Engineer: The target is a bacterial Nudix hydrolase domain-containing protein.

Target sequence: MVSMEKRTRQYCHFCASPLENRHVQGRRRLYCPGCRTPIYENPVPAACVVLIDGHDQILLVKRRVPPKQGMWCLPGGFVECGETPEQAALRELREETGLTGRVNTLIGATTSPGTLYDSILLIGYLVSRYRGTARAGDDAAEVDFFDTGDLPPIAFESHLSFIRLYFSTLATESTPI

Starting minibinder: MVLFRGTLEEAEAVAALINALDDDDDDEEAWNSVPRLKQTGPDRFAVVLGRTDEPSPRARRVQERLRRRFR

The predicted pose of the binder on its target:
């Protein structure tokens, strides 16, 4: 039977005091009595790229590890401390595919459910200039370009929505003023 | 278009050469047309550039420059 319970914090990771639930400014929050401070639970930030080639193909990576192992997704990963989401997106692109890219524009941001976390904040960027050698690396089993009319099953709904939003932008740009 | 087949080390060297040749090219196609390494077996890789069914003018230029480097 699959557990439906998520991990919950029980102790402060700074001082080891048992955490309490308190009302802080009208919201129930975890609170550390040892540190005398609320503990904020935020979505885990992540970034991804929609990379197009000169033939209207989209770069995808095949996942080597859970979740959704063996399925295709956009290049991307978690944002680390000390970098912007744009920097994270380009770093993950390089690590997973070997490509160095430049962000053209922000596609959007959305929240999606996580397996170990309540939610993931995902930020998507369009990359329309890139160089290097495309090769699967890091956590990717494969990397390839796919025609937009013949995409494989996409591992995450949020990735598919960013791909579709990009195509919506193309339709608008084909009618210049 | 498959430009080369070999070991990983050889394919990486060929891909690096392809990218070095593009330093003489300022057009948009050079920026967004990268070599791809496709594994075809244990330590067997193909270096692919562009679409496999119809080579682009860039792929043909690269292929010609590689022939000069292969002797």
């Amino acid at each position: 039977m699959v557990s439906m319970e998520k991990r919950t914090r029980q102790y402060c990771h700074f001082c080891a005091s048992p955490l309490e639930n308190r009302h802080v400014q009208g919201r129930r929050r975890l609170y550390c009595p040892g540190c005398r401070t609320p503990i904020y639970e935020n979505p885990v930030p992540a970034a991804c790229v929609v990379l197009i080639d000169g033939h209207d193909q989209i770069l995808l990576v095949k996942r080597r590890v859970p979740p959704k192992q063996g399925m295709w997704c956009l290049p991307g990963g978690f944002v680390e401390c000390g970098e912007t989401p744009e920097q994270a997106a380009l770093r993950e692109l390089r690590e997973e595919t070997g490509l160095t890219g430049r962000v053209n524009t922000l596609i959007g941001a959305t929240t999606s459910p996580g397996t170990l976390y309540d939610s993931i904040l995902l930020i998507g960027y369009l990359v329309s200039r890139y160089r290097g050698t495309a090769r699967a690396g890091d956590d990717a089993a494969e990397v390839d370009f796919f025609d937009t009319g013949d995409l494989p099953p996409i591992a995450f709904e949020s990735h598919l929505s960013f791909i579709r939003l990009y195509f919506s932008t193309l339709a608008t740009e084909s009618t210049p003023i | 278009m498959v430009l080369f087949r070999g070991t990983l080390e050889e394919a990486e060297a060929v891909a690096a050469l392809i990218n070095a040749l593009d330093d003489d090219d300022d057009d948009e196609e050079a920026w967004n047309s990268v070599p791809r390494l496709k594994q075809t077996g244990p330590d067997r890789f193909a270096v692919v550039l562009g679409r496999t069914d119809e080579p682009s003018p860039r792929a043909r230029r690269v292929q010609e420059r590689l022939r000069r480097r292969f002797r």

Analyst: All structures and outcomes here come from a prediction model rather than measurement, so real binding may differ.

Engineer: What does N32F/R36Y do to the binder?

Analyst: It is predicted to diminish binding. In helix 2, N32's side chain hydrogen-bonds to the backbone of target S128 and Y130, which phenylalanine's ring cannot do. In strand 2, Y36 trades arginine's salt bridge with target D144 for a hydrogen bond. Either change could be responsible.

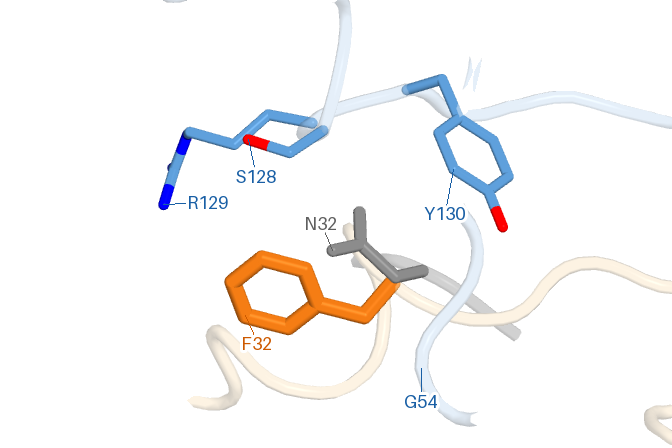
N32F near target G54, S128, R129 and Y130, with the old side chain gray, the new one orange and target residues blue. These views use one predicted model apiece and draw its polar contacts as dashes; the text counts only contacts that most of the models share.

Engineer: And N19A/V34P?

Analyst: Predicted affinity falls sharply, and the model cannot place the binder reliably. Alanine cannot make the hydrogen bonds that N19, in helix 1, forms with target G132 and T133. Proline may also distort the loop where V34 rests against target L99 and Y130 through G132.

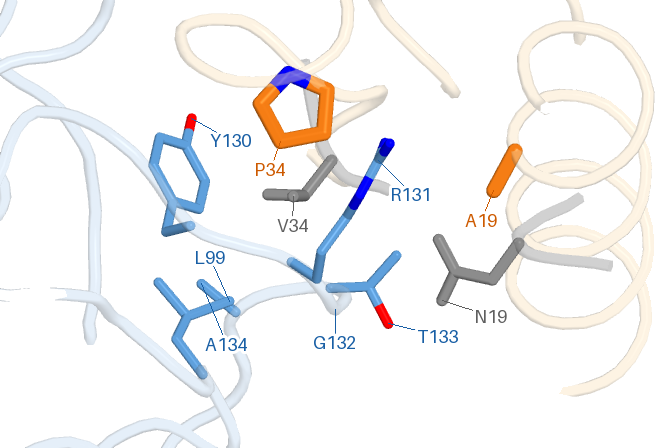
V34P and N19A beside target L99 and Y130 through A134.

Engineer: How does D23Y/L37Y fare?

Analyst: It is far less likely to bind, by the model, and its position is uncertain. D23 has no lasting contact, but L37 lies against target T133 and R135 and pairs backbones with A134. Tyrosine may be too bulky there, though D23Y could contribute.

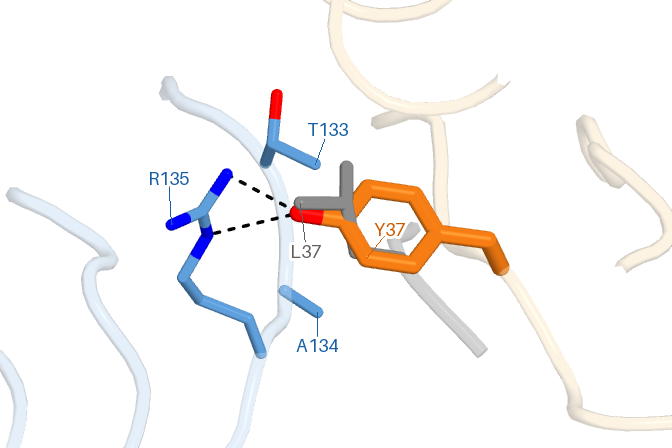
L37Y beside target T133, A134 and R135.

Engineer: What about E28Q/P35F?

Analyst: Computed binding drops steeply, with no dependable complex. E28 only grazes target R129, whereas P35 sits against target T133 and hydrogen-bonds to A134 through the backbone. Proline's ring may hold the binder's loop in shape for that bond.

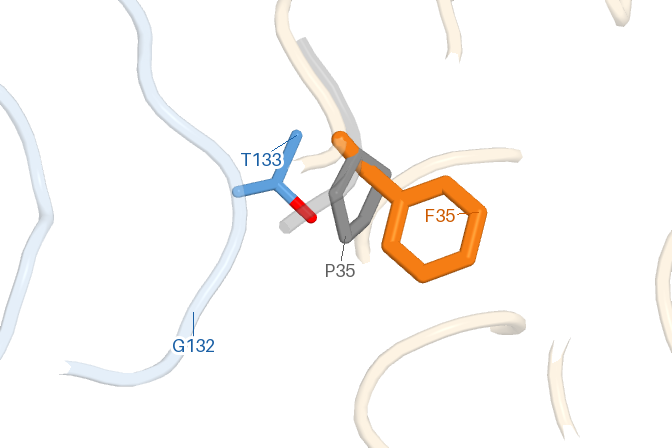
P35F beside target G132 and T133.

Engineer: What happens with R36S/L37I?

Analyst: Predicted affinity is essentially unchanged, so the starting design remains the parent. Isoleucine, similar in size and hydrophobicity, keeps L37's contacts. Serine gives up R36's salt bridge with target D144 and its packing against F145, suggesting those are dispensable.

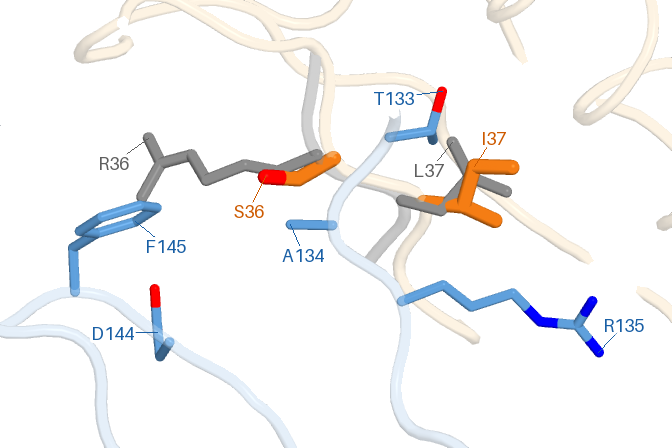
L37I and R36S near target T133, A134, R135, D144 and F145.

Engineer: And P35A/K38E?

Analyst: This is a much poorer predicted binder, with no trustworthy placement. Alanine removes the loop's rigid ring, while glutamate puts a negative charge where K38 forms a salt bridge with target D144. Lost shape and repulsion are both plausible causes.

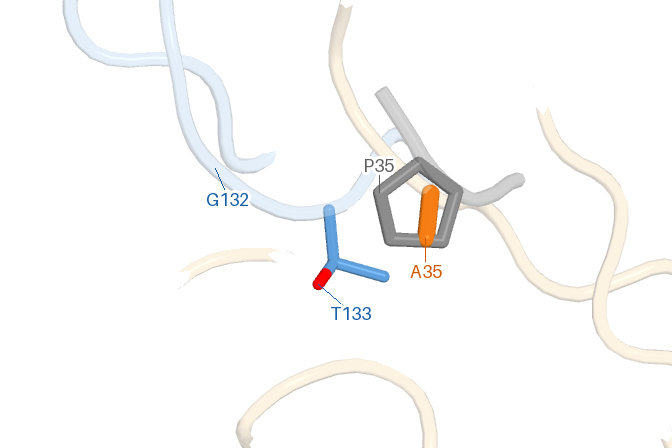
P35A, laid onto the earlier design's pose, beside target G132 and T133.

Engineer: What does S33D/S56T do?

Analyst: It is predicted to boost binding and becomes the parent. Neither loop position touches the target steadily before or after, and binder L8 and L37 lose their packing against target R135 and T133, respectively. The contacts don't explain the gain.

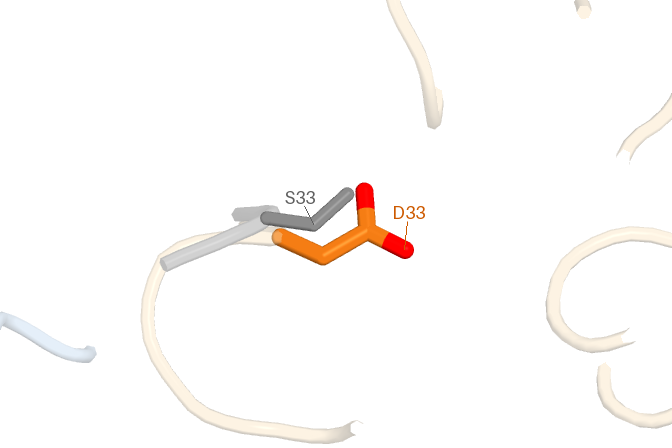
S33D, with no target residue close enough to draw.

Engineer: On that parent, how about N19S/N32H?

Analyst: Computed binding goes down a long way. The shorter S19 only brushes target G132 and T133, and H32 only brushes target S128 through Y130. Both asparagines' hydrogen bonds vanish, probably loosening the hold on this target loop.

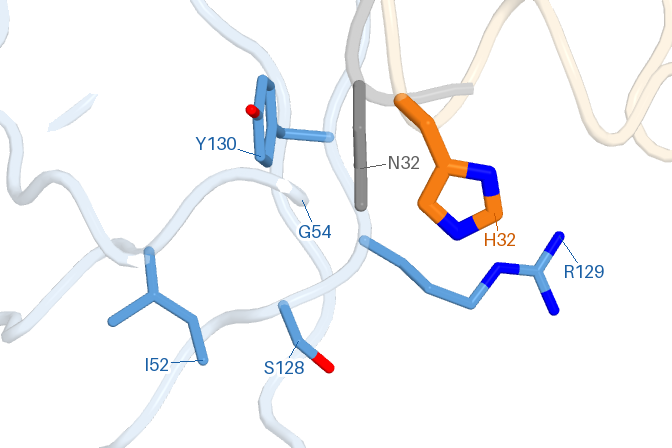
N32H near target I52, G54, S128, R129 and Y130.

Engineer: And V34P/P35V?

Analyst: Predicted affinity plunges, and no reliable arrangement emerges. The swap keeps the loop's composition but moves the proline. Order seems to matter, with the binder's valine filling the space by target L99 and its proline meeting T133.

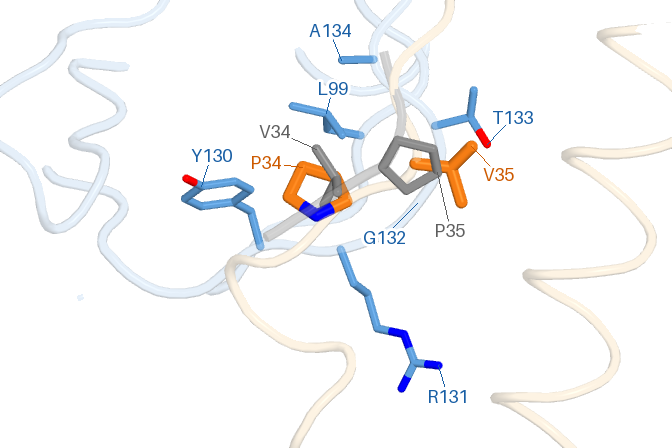
V34P and P35V beside target L99 and Y130 through A134.

Engineer: What comes of D25Q/V34I?

Analyst: The variant is less likely to bind, by the model. Position 25 skims target R131 either way. I34 keeps valine's contacts and adds target A134, so no lost contact explains the decline. The extra carbon may crowd the site, or the missing negative charge may matter.

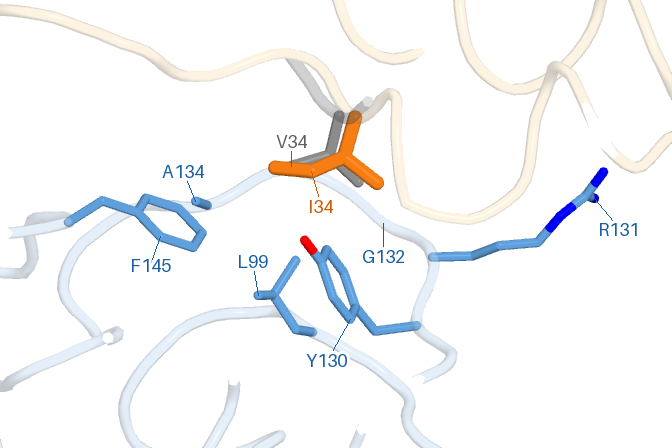
V34I among target L99, Y130, R131, G132, A134 and F145.

Engineer: How about P35H/R51D?

Analyst: It is predicted to diminish binding greatly, leaving the binder's location unclear. Histidine replaces the compact proline beside target T133, and a short acid replaces the loop arginine lying against target H55. Their effects cannot be separated.

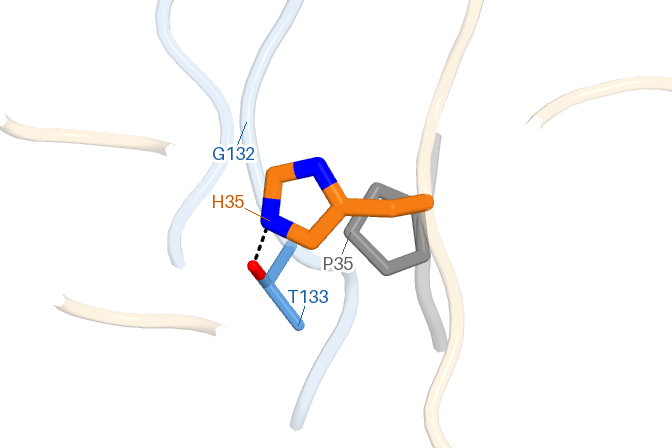
P35H beside target G132 and T133.

Engineer: And A13R/R51K?

Analyst: Computed binding holds about level, and the parent stays. Position 13, in helix 1, makes no steady contact either way. K51 leaves target H55 to lie against Q57 and form a salt bridge with D147, perhaps an even trade.

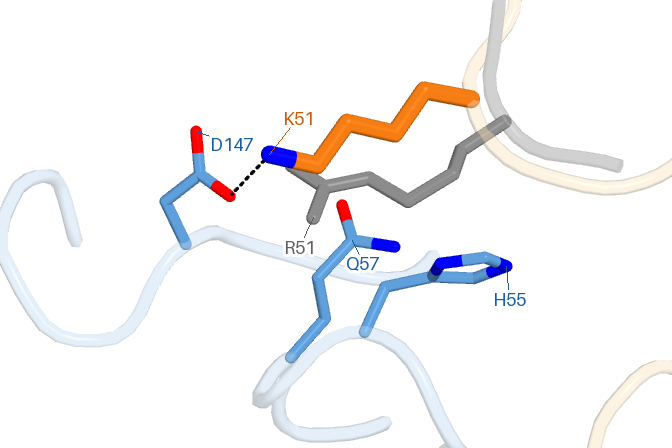
R51K near target H55, Q57 and D147.

Engineer: What about D24E/F45Y?

Analyst: Predicted affinity rises, and both replacements are carried forward. Neither position, in helix 1 or strand 3, contacts the target steadily. Elsewhere, binder D23 gains a salt bridge with target R131, and binder N19 and N32 gain hydrogen bonds to R131 and G54, respectively. The benefit may come indirectly, from a shift in seating.

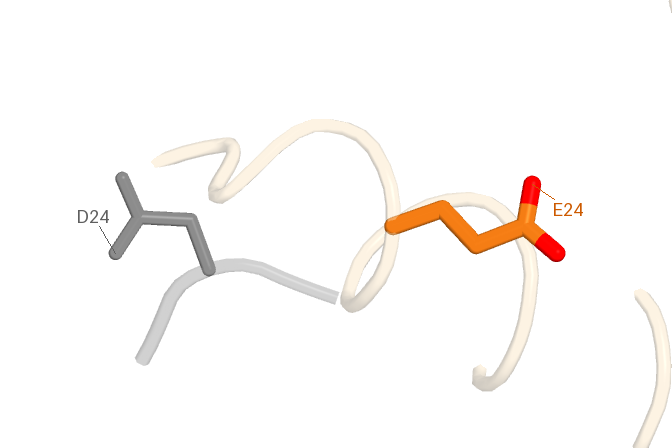
D24E, with the old binder laid onto the new pose and no target residue close enough to draw.

Engineer: What does D22A/N32H do?

Analyst: It is a better predicted binder and becomes the parent. Position 22 only grazes target R131 before and after. H32 loses asparagine's bond to target S128 but nestles against D53, G54 and Y130. Binder W31 gains a backbone bond with target Y130, while D33 and V34 reach target H55 and F145, respectively. The earlier loss with N32H may therefore reflect N19S or the different parent.

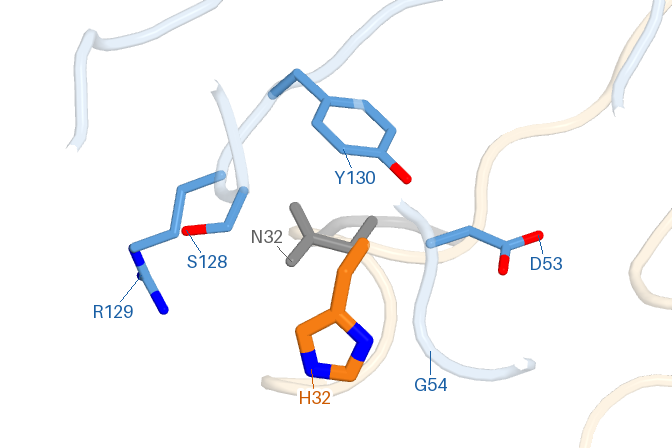
N32H among target D53, G54, S128, R129 and Y130.

Engineer: And L8D/P35E?

Analyst: Computed binding falls heavily, with no credible placement. Aspartate removes the hydrophobic helix 1 side chain resting against target R135, and glutamate puts a flexible, charged side chain in proline's place by target T133. Either could disrupt the fit.

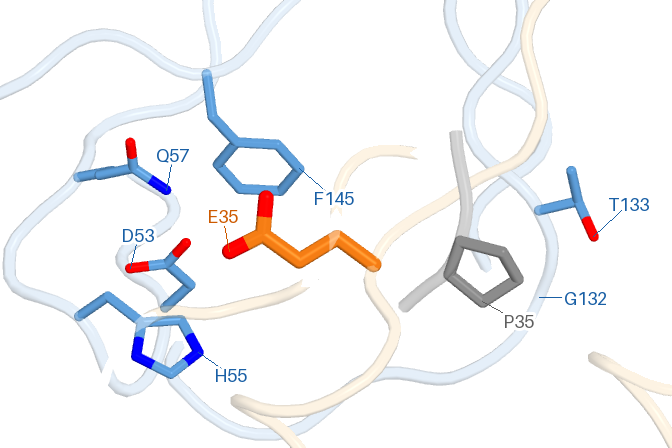
P35E, laid onto the earlier design's pose, with target D53, H55, Q57, G132, T133 and F145.

Engineer: Which design comes out best overall?

Analyst: The one carrying D22A/D24E/N32H/S33D/F45Y/S56T. It is a far better predicted binder than the start, and its interface is modelled with confidence.

Final sequence: MVLFRGTLEEAEAVAALINALADEDDDEEAWHDVPRLKQTGPDRYAVVLGRTDEPTPRARRVQERLRRRFR

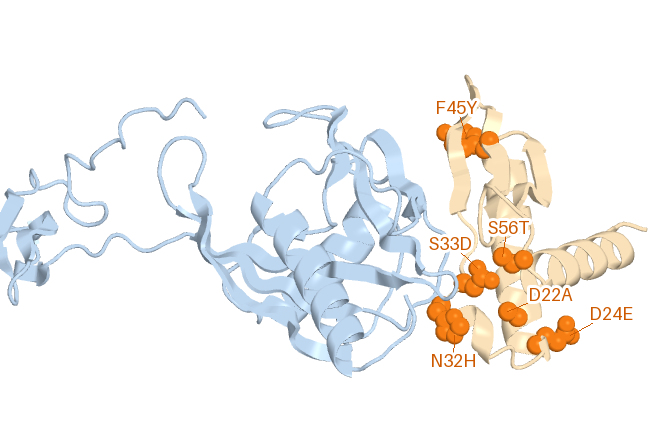
The final complex, with the target pale blue, the binder pale orange and side chains that differ from the start as orange spheres.

Engineer: So what does this target want from a binder?

Analyst: The predictions favor a close fit along target R129 through R135, though paired replacements make single-position lessons tentative. In the binder, that means aromatic W31 against target R102 and R129 through R131, compact V34, rigid P35, and leucine or isoleucine at 37, with 35 and 37 bonding to target A134's backbone. Position 19 favors asparagine's hydrogen bonding, and 32 suits asparagine or, in the final setting, histidine.

Around that core, binder acids E12, D23 and E28 meet target R135, R131 and R129, while basic side chains at 38 and 51 meet target D144 and D147. Position 36 appears to tolerate serine.

The predictions argue against replacing P35, shortening N19, putting proline at 34 or tyrosine at 37, and placing acids at 8, 38 or 51. Every variant with one of those changes is a much poorer predicted binder.